Redesigning a minibinder against a Zn-ribbon domain-containing OB-fold protein

The target is a Zn-ribbon domain-containing OB-fold protein from Bacillales.

Target sequence: MEALKILPTPTIETQIFWDACQQEKLLVQQCKECEHVQFYPRLMCTNCSSREVGWIESSGFAKVVTYTIVHRPILPAYQKEAPYILAVVQLEEGPTMMTNIVNCNHDSIKCGLQVKVLFQDWEKGFLVPVFEPI

Starting binder sequence: GLWREGDYFYLDVDGEELYVSNKENVNYLKDKEARKELAEMLANAVYPHEYMGYYDEELVEEILKALEKLQ

Co-folded model of the target and the binder:
């Protein structure tokens, strides 16, 4: 039995983010009260708890903070893509996000590697942000 | 459980085995913040989460404790 990749399920918090991804735009949030920039969408600022949180477009440039190479994932849908790089990157705007690094020689991955966003069709045209070396 | 052989990590969760590697893992084991990020990455590799930074906190804590024992 061939398993399909699990697609994100947009929520009230994340719908705007995922809609923008379908237009190949990576959004982050910025608090209107304290100017904190956060990646993971929330209904309020994670720094000061203000509900006055806006959306801004990220440049999509980032650097690798940490990574691991997954040689044998548990879920069948991900086994056909193994080995793959799972990473935390720090966006130019400040916040970090977990993502995949693609188009990268696995011997070349390292902390500090400069990367940029691209949008990958995971299933049936649903675009998901991943990163590749500059 | 979790164990290490060189640059490779093996994680057994409920009879399912995850197999990963990172050549820089020694630094992560020494740095508490990096260790937390590694634990979150390993938890995501076990069960990819769709909720944007919402991790299985119980699994993350279990992995974190196991990483601390590998030092």
């Amino acid at each position: 039995m061939e398993a399909l990749k699990i697609l994100p399920t947009p929520t009230i918090e994340t719908q705007i983010f995922w809609d923008a991804c379908q237009q190949e735009k990576l959004l982050v949030q910025q608090c209107k009260e304290c100017e904190h920039v956060q990646f993971y969408p929330r209904l309020m600022c994670t720094n000061c708890s203000s509900r006055e949180v806006g959306w801004i477009e990220s440049s999509g440039f980032a650097k690798v903070v940490t990574y691991t190479i997954v040689h044998r994932p548990i879920l069948p849908a991900y086994q056909k893509e193994a080995p793959y790089i799972l990473a935390v990157v720090q966006l130019e705007e400040g916040p970090t996000m977990m993502t995949n690094i693609v188009n990268c020689n696995h011997d070349s991955i390292k902390c500090g590697l400069q990367v940029k966003v691209l949008f990958q069709d995971w299933e049936k045209g649903f675009l998901v942000p991943v990163f590749e070396p500059i | 459980g979790l164990w290490r052989e060189g640059d490779y990590f093996y994680l057994d969760v409920d009879g399912e085995e995850l197999y990963v590697s990172n050549k820089e893992n020694v630094n992560y084991l020494k740095d508490k913040e990096a260790r937390k990020e590694l634990a979150e990455m390993l938890a995501n590799a076990v069960y990819p989460h769709e909720y944007m930074g919402y991790y299985d906190e119980e699994l993350v804590e279990e992995i974190l404790k196991a990483l601390e024992k590998l030092q």

All structures here are models, and every statement about binding is a prediction drawn from them, not a measurement.

1. The first mutant is L18E, in the binder's third strand, where the leucine only grazes the target's V70. The modelled interface deteriorates, and the binder can no longer be placed reliably. A carboxylate is probably a poor fit beside this nonpolar patch, though the leucine may also support the binder's own fold.

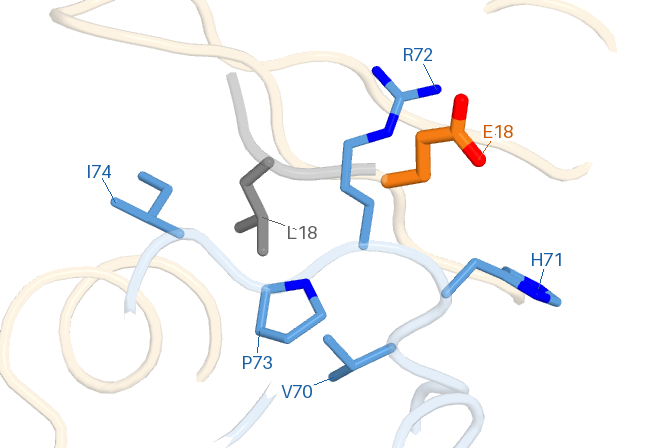
L18E laid onto the earlier design's pose near target residues V70 to I74, with the old side chain gray, the new one orange and the target's residues blue. In every panel, a dashed line is a polar contact in that particular model; the description keeps to bonds found in a majority of the models.

2. Y19F/E24Y/Y54L alters a strand and two loops. The binder's Y19 rests against the target's H71, E24 lies against C111, and Y54 hydrogen-bonds to E13 while leaning on R42. The modelled interface deteriorates sharply, leaving no trustworthy arrangement to inspect. Two hydroxyls and a charge disappear together, and the damage cannot be assigned to any one replacement.

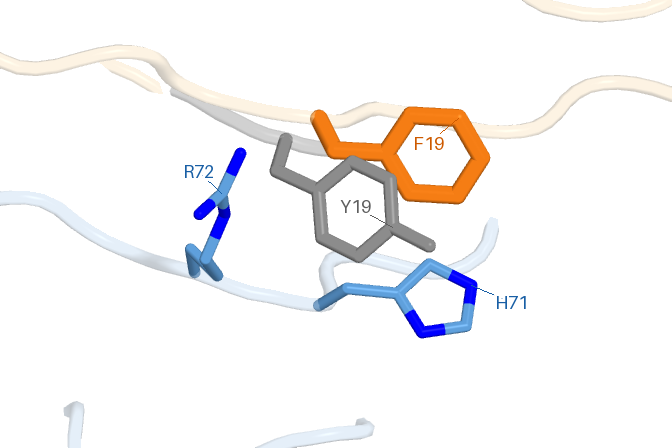
Y19F beside the target's H71 and R72.

3. In L18Y/Y28G/E50S, the strand residue L18 starts out brushing the target's V70, while in the loops Y28 skims the target's V65 and T66 and E50 meets its I6. The result is a large deterioration of the modelled interface, with the binder's position uncertain. Glycine may loosen its loop, or tyrosine may crowd the strand, but this mutant cannot separate those possibilities.

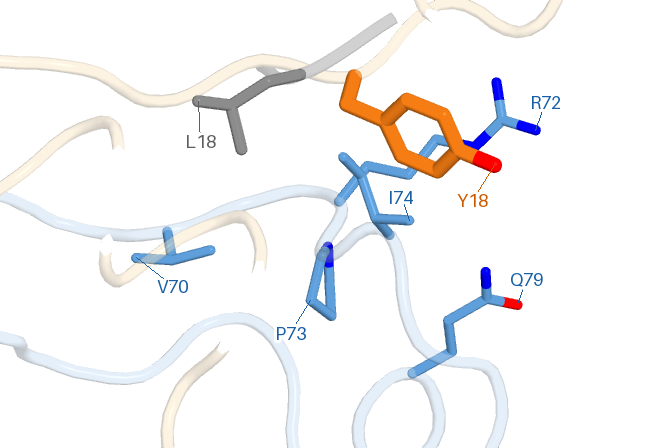
L18Y with the target's V70, R72, P73, I74 and Q79.

4. G53Y puts a ring on a binder loop position that makes only glancing contact with the target's Y40 and R42. Here the modelled interface deteriorates, and no dependable docking emerges. Glycine allows tight approaches and unusual backbone angles, either of which may be needed next to the binder's M52, which nestles among the target's aromatic residues.

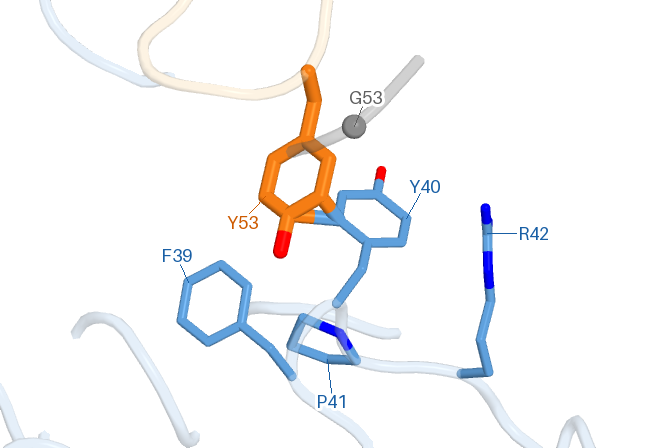
G53Y next to target residues F39, Y40, P41 and R42.

5. M41F changes a residue in the binder's first helix that lies across the target's strands, touching T66, Y67, T68, L86, A87, V88 and M98. With phenylalanine, the modelled interface deteriorates and the binding geometry becomes doubtful. Both side chains are hydrophobic, so shape is the likely issue: methionine can bend to follow a surface that a rigid ring cannot.

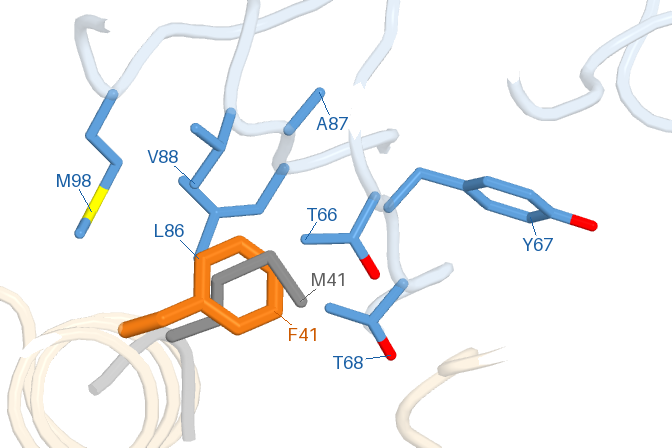
M41F amid the target's T66, Y67, T68, L86, A87, V88 and M98.

6. E40R reverses a charge on the same helix, at a position just within reach of the target's M98. The modelled interface holds level, and the replacement is not kept. Arginine touches M98 just as lightly. Elsewhere the binder's K23 gains a hydrogen bond to the backbone of target D107, and its A45 meets V70, to no net benefit. The sign of the charge seems unimportant here.

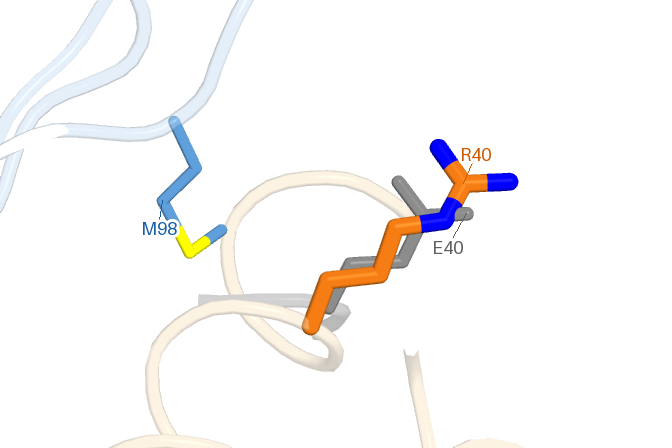
E40R beside the target's M98.

7. Y28L replaces the binder loop tyrosine that skims the target's V65 and T66. The modelled interface deteriorates, with no credible placement for the binder. Such faint contacts do not explain the loss. Since the mutant containing glycine here also fared poorly, the tyrosine may be holding its own loop in shape.

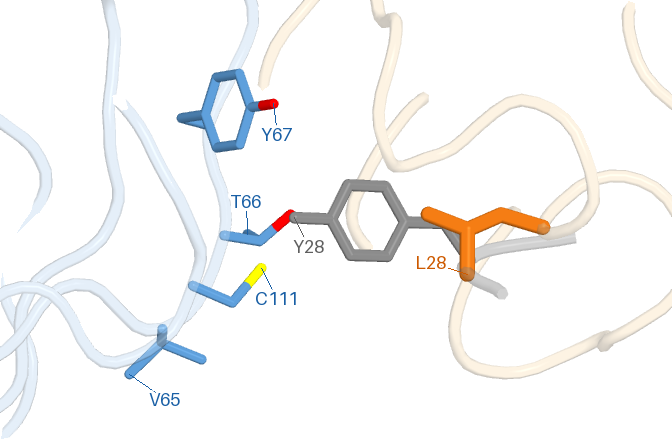
Y28L near the target's V65, T66, Y67 and C111.

8. V46M lengthens a side chain in the binder's first helix that lightly touches the target's I74 and L75. There is little change in the modelled interface, so valine stays. Methionine does settle against I74, and the binder's H49 reaches the target's I6, but M41 loses touch with target A87. The gains and the loss may simply cancel.

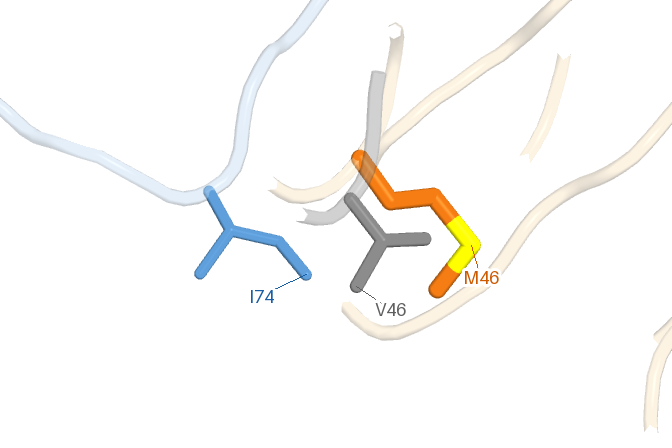
V46M with the target's I74.

9. E37L, also in the first helix, removes a glutamate that has only marginal contact with the target's V65. The modelled interface improves, making this the best design so far. Leucine sits against the target's T66. In addition, the binder's E17 gains a backbone hydrogen bond with target R72, A45 contacts V70, and Y51 contacts T99. A nonpolar side chain one turn from M41 plausibly extends the helix's hydrophobic face and helps seat the whole binder.

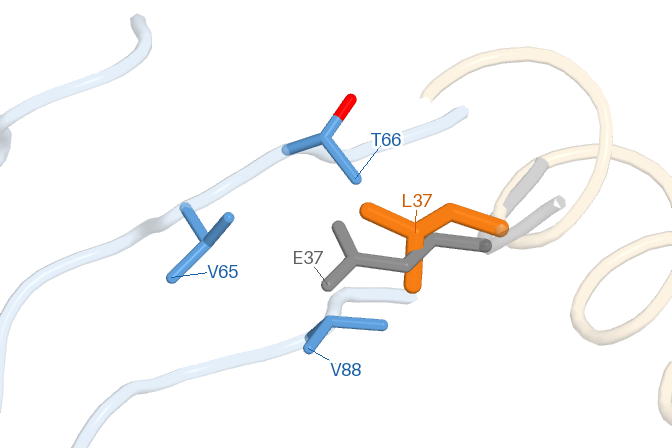
E37L alongside the target's V65, T66 and V88.

10. E24F, made on the design carrying L37, swaps the loop glutamate lying against the target's C111 for an aromatic ring. The modelled interface deteriorates severely, and the prediction settles on no convincing complex. That leaves no new contacts to explain the drop, and shows only that the ring is not accommodated in this particular sequence.

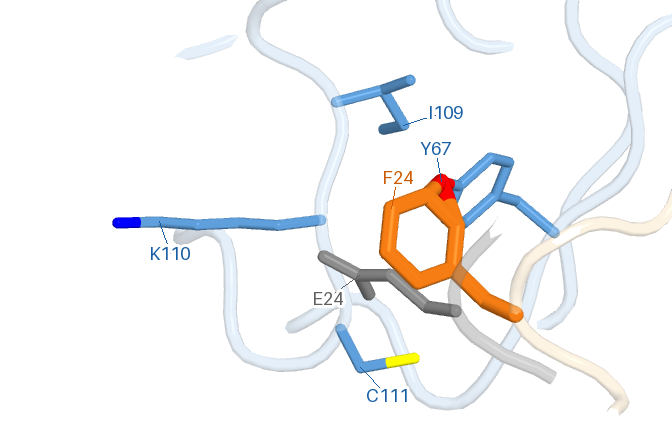
E24F near the target's Y67, I109, K110 and C111.

11. E17N/S21M/E24D changes the binder's third strand and the following loop. E17 makes a backbone hydrogen bond with the target's R72, and E24 touches C111. S21 pairs backbone to backbone with target I69 and also hydrogen-bonds with T68 and H71. In this mutant the modelled interface deteriorates. None of the new residues keeps a persistent contact. The binder's L37 picks up target V88, but Y19 loses its backbone pairing with H71, Y8 leaves H71, and L18 leaves I74. The strand appears to peel away, though which replacement starts this is unclear.

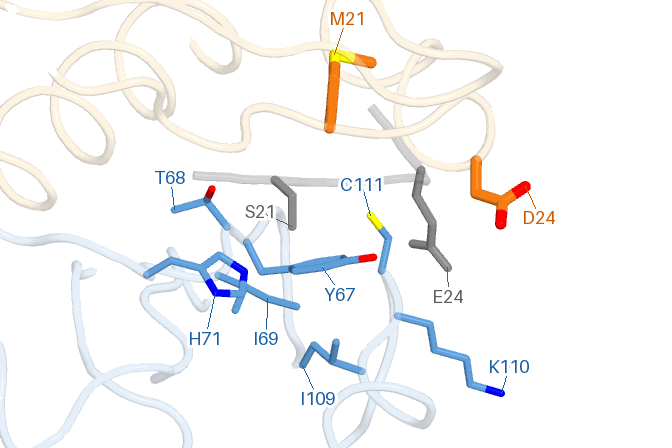
E24D and S21M with the target's Y67, T68, I69, H71, I109, K110 and C111.

12. Y19K replaces a binder strand residue that pairs through its backbone with the target's H71 and R72 and lays its ring against both. The modelled interface improves, and K19 joins L37 in the best design so far. Lysine preserves the pairing and the side-chain contacts, presumably through its long aliphatic stem. It also brings a positive charge close to target R72, while the binder's E16 loses a salt bridge to that arginine and A45 leaves target V70. These contacts do not account for the gain, but the ring is evidently dispensable.

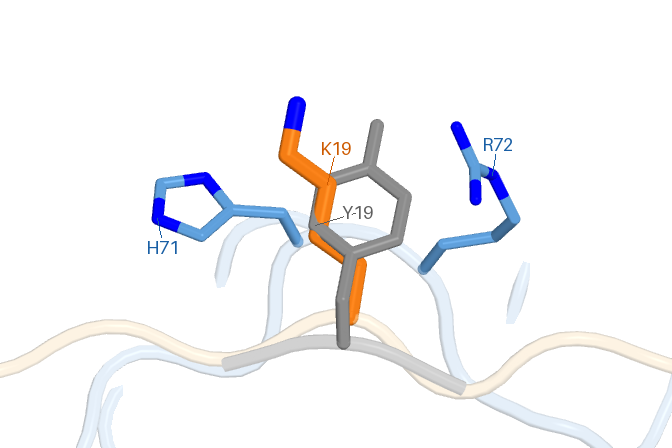
Y19K against the target's H71 and R72.

13. S21V/N25M/V46W makes a strand, a loop and a helix position more hydrophobic. The binder's S21 hydrogen-bonds with the target's T68, I69 and H71, N25 grazes T66 and Y67, and V46 grazes I74 and L75. A steep deterioration of the modelled interface follows, with no reliable orientation for the binder. Both mutants that remove S21 fare poorly, which suggests that its small size and hydroxyl matter, but neither isolates it. The bulky tryptophan could also be responsible.

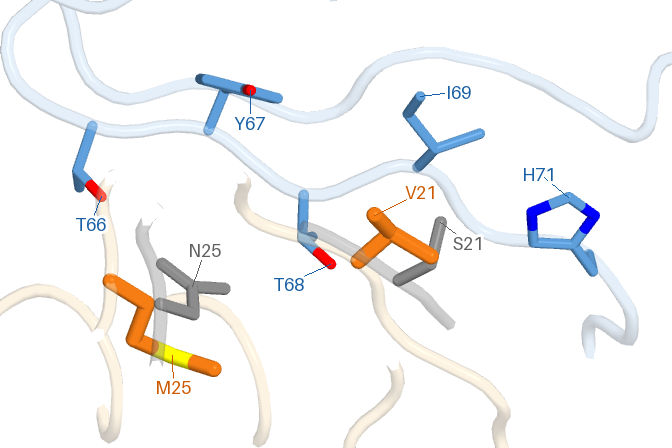
S21V and N25M beside target residues T66, Y67, T68, I69 and H71.

14. E24F/L38F/N44L combines a loop replacement with two in the first helix. In the best design so far, E24 touches the target's Y67, K110 and C111 and hydrogen-bonds to the C111 backbone. L38 has no lasting contact, and N44 lies against target L86 and M98. The modelled interface improves, and all three are carried forward. F24 rests on target Y67 and T68, F38 brushes T68, and L44 stays on M98. The binder's V13 and V46 gain I74 and M41 regains A87, while N22 loses a hydrogen bond to the Y67 backbone and L37 leaves T66. A broader hydrophobic face is a reasonable explanation. Since E24F alone was so damaging, its effect appears to depend on context, whether from F38, L44 or the K19 acquired in between.

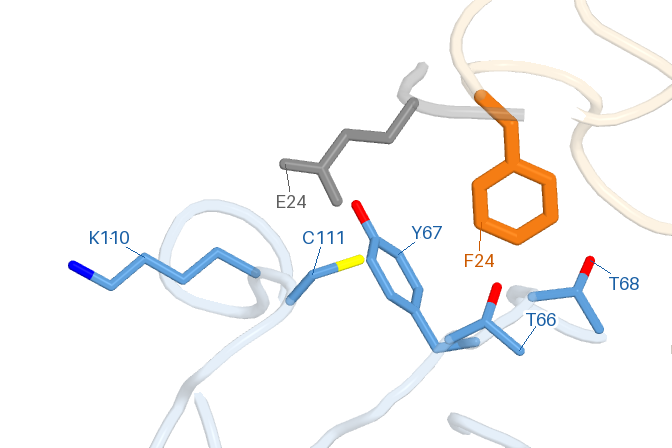
E24F with the target's T66, Y67, T68, K110 and C111.

15. H49E puts an acid at a binder loop position that leans on the target's I6. The modelled interface is essentially unchanged, and histidine is retained. Glutamate makes the same contact, although the binder's M41 slips off target A87. The isoleucine probably needs only some side-chain surface to rest against, which either residue can provide.

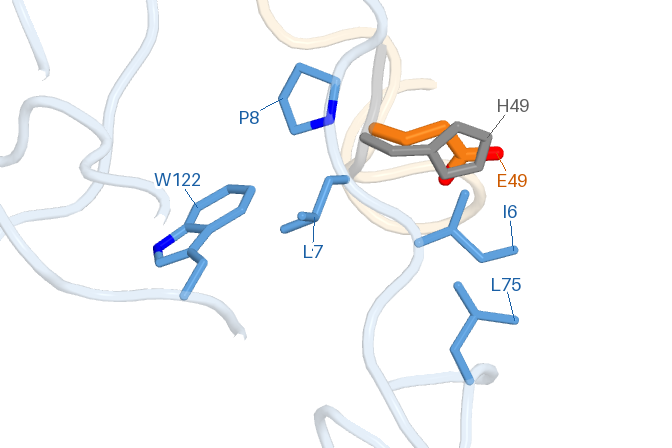
H49E near the target's I6, L7, P8, L75 and W122.

16. K32E/Y54E/L64E introduces glutamates in both helices and a loop. The binder's K32 and L64 make no regular contact, whereas Y54 hydrogen-bonds to the target's T11 and E13 and touches T11 and T14. The modelled interface improves, and this set is kept. None of the new glutamates holds a steady contact with the target. Instead, the binder's E40 settles on M98, L44 reaches L86, and Y51 gains a hydrogen bond to T99. The effect is probably indirect, perhaps through overall charge or a small shift in seating, and no single replacement can be credited.

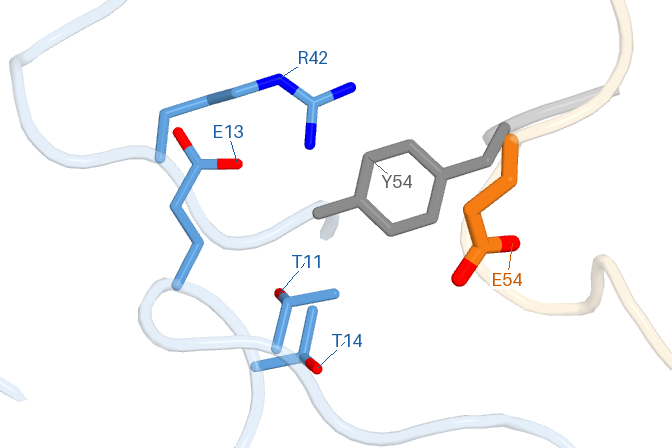
Y54E with the target's T11, E13, T14 and R42.

The best design overall is this last mutant, which carries Y19K/E24F/K32E/E37L/L38F/N44L/Y54E/L64E. Its modelled interface is greatly improved over the start and is predicted with confidence.

Final binder sequence: GLWREGDYFYLDVDGEELKVSNKFNVNYLKDEEARKLFAEMLALAVYPHEYMGEYDEELVEEIEKALEKLQ

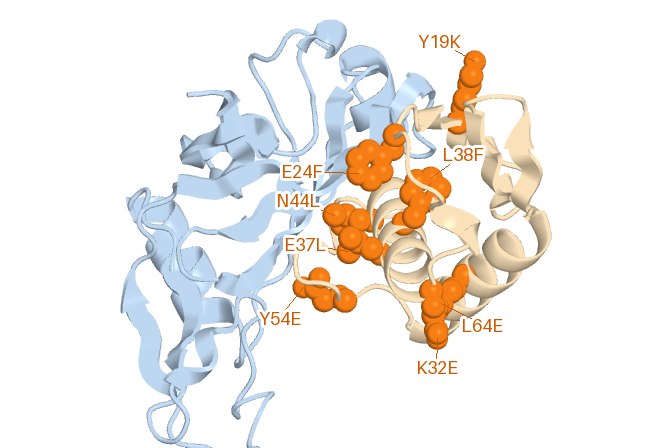
The whole final complex, with the target pale blue, the binder pale orange and the side chains that differ from the start as orange spheres.

The predictions favor a binder whose strand, from E17 to S21, hydrogen-bonds along the target's T68 to R72. In the best design, an acid at binder position 17 meets target R72, leucine at 18 joins V13 and V46 around target I74, lysine at 19 lies along H71 and R72, and a small serine at 21 bonds to H71.

They also favor a hydrophobic helix face over the target's T66 to T68, L86 to V88 and M98, centred on a flexible methionine at binder position 41 and flanked by leucines at 37 and 44. Of these leucines, only L37 was shown to help on its own. In the following loop, the binder's Y51 contacts target W18, M97, V128 and P129 and hydrogen-bonds to T99, while M52 sits among F17, W18, F39 and Y40. An aromatic and a flexible hydrophobe look well suited there, although neither was varied.

The models argue against an acid at binder position 18, phenylalanine at 41, a bulky replacement for G53 and loss of Y28, and more tentatively against replacing S21. Phenylalanine at 24 is favored only alongside the other changes. Positions 40 and 49 tolerate a change of charge, and the hydrogen bonds of Y54 can be given up, at least with the accompanying glutamates.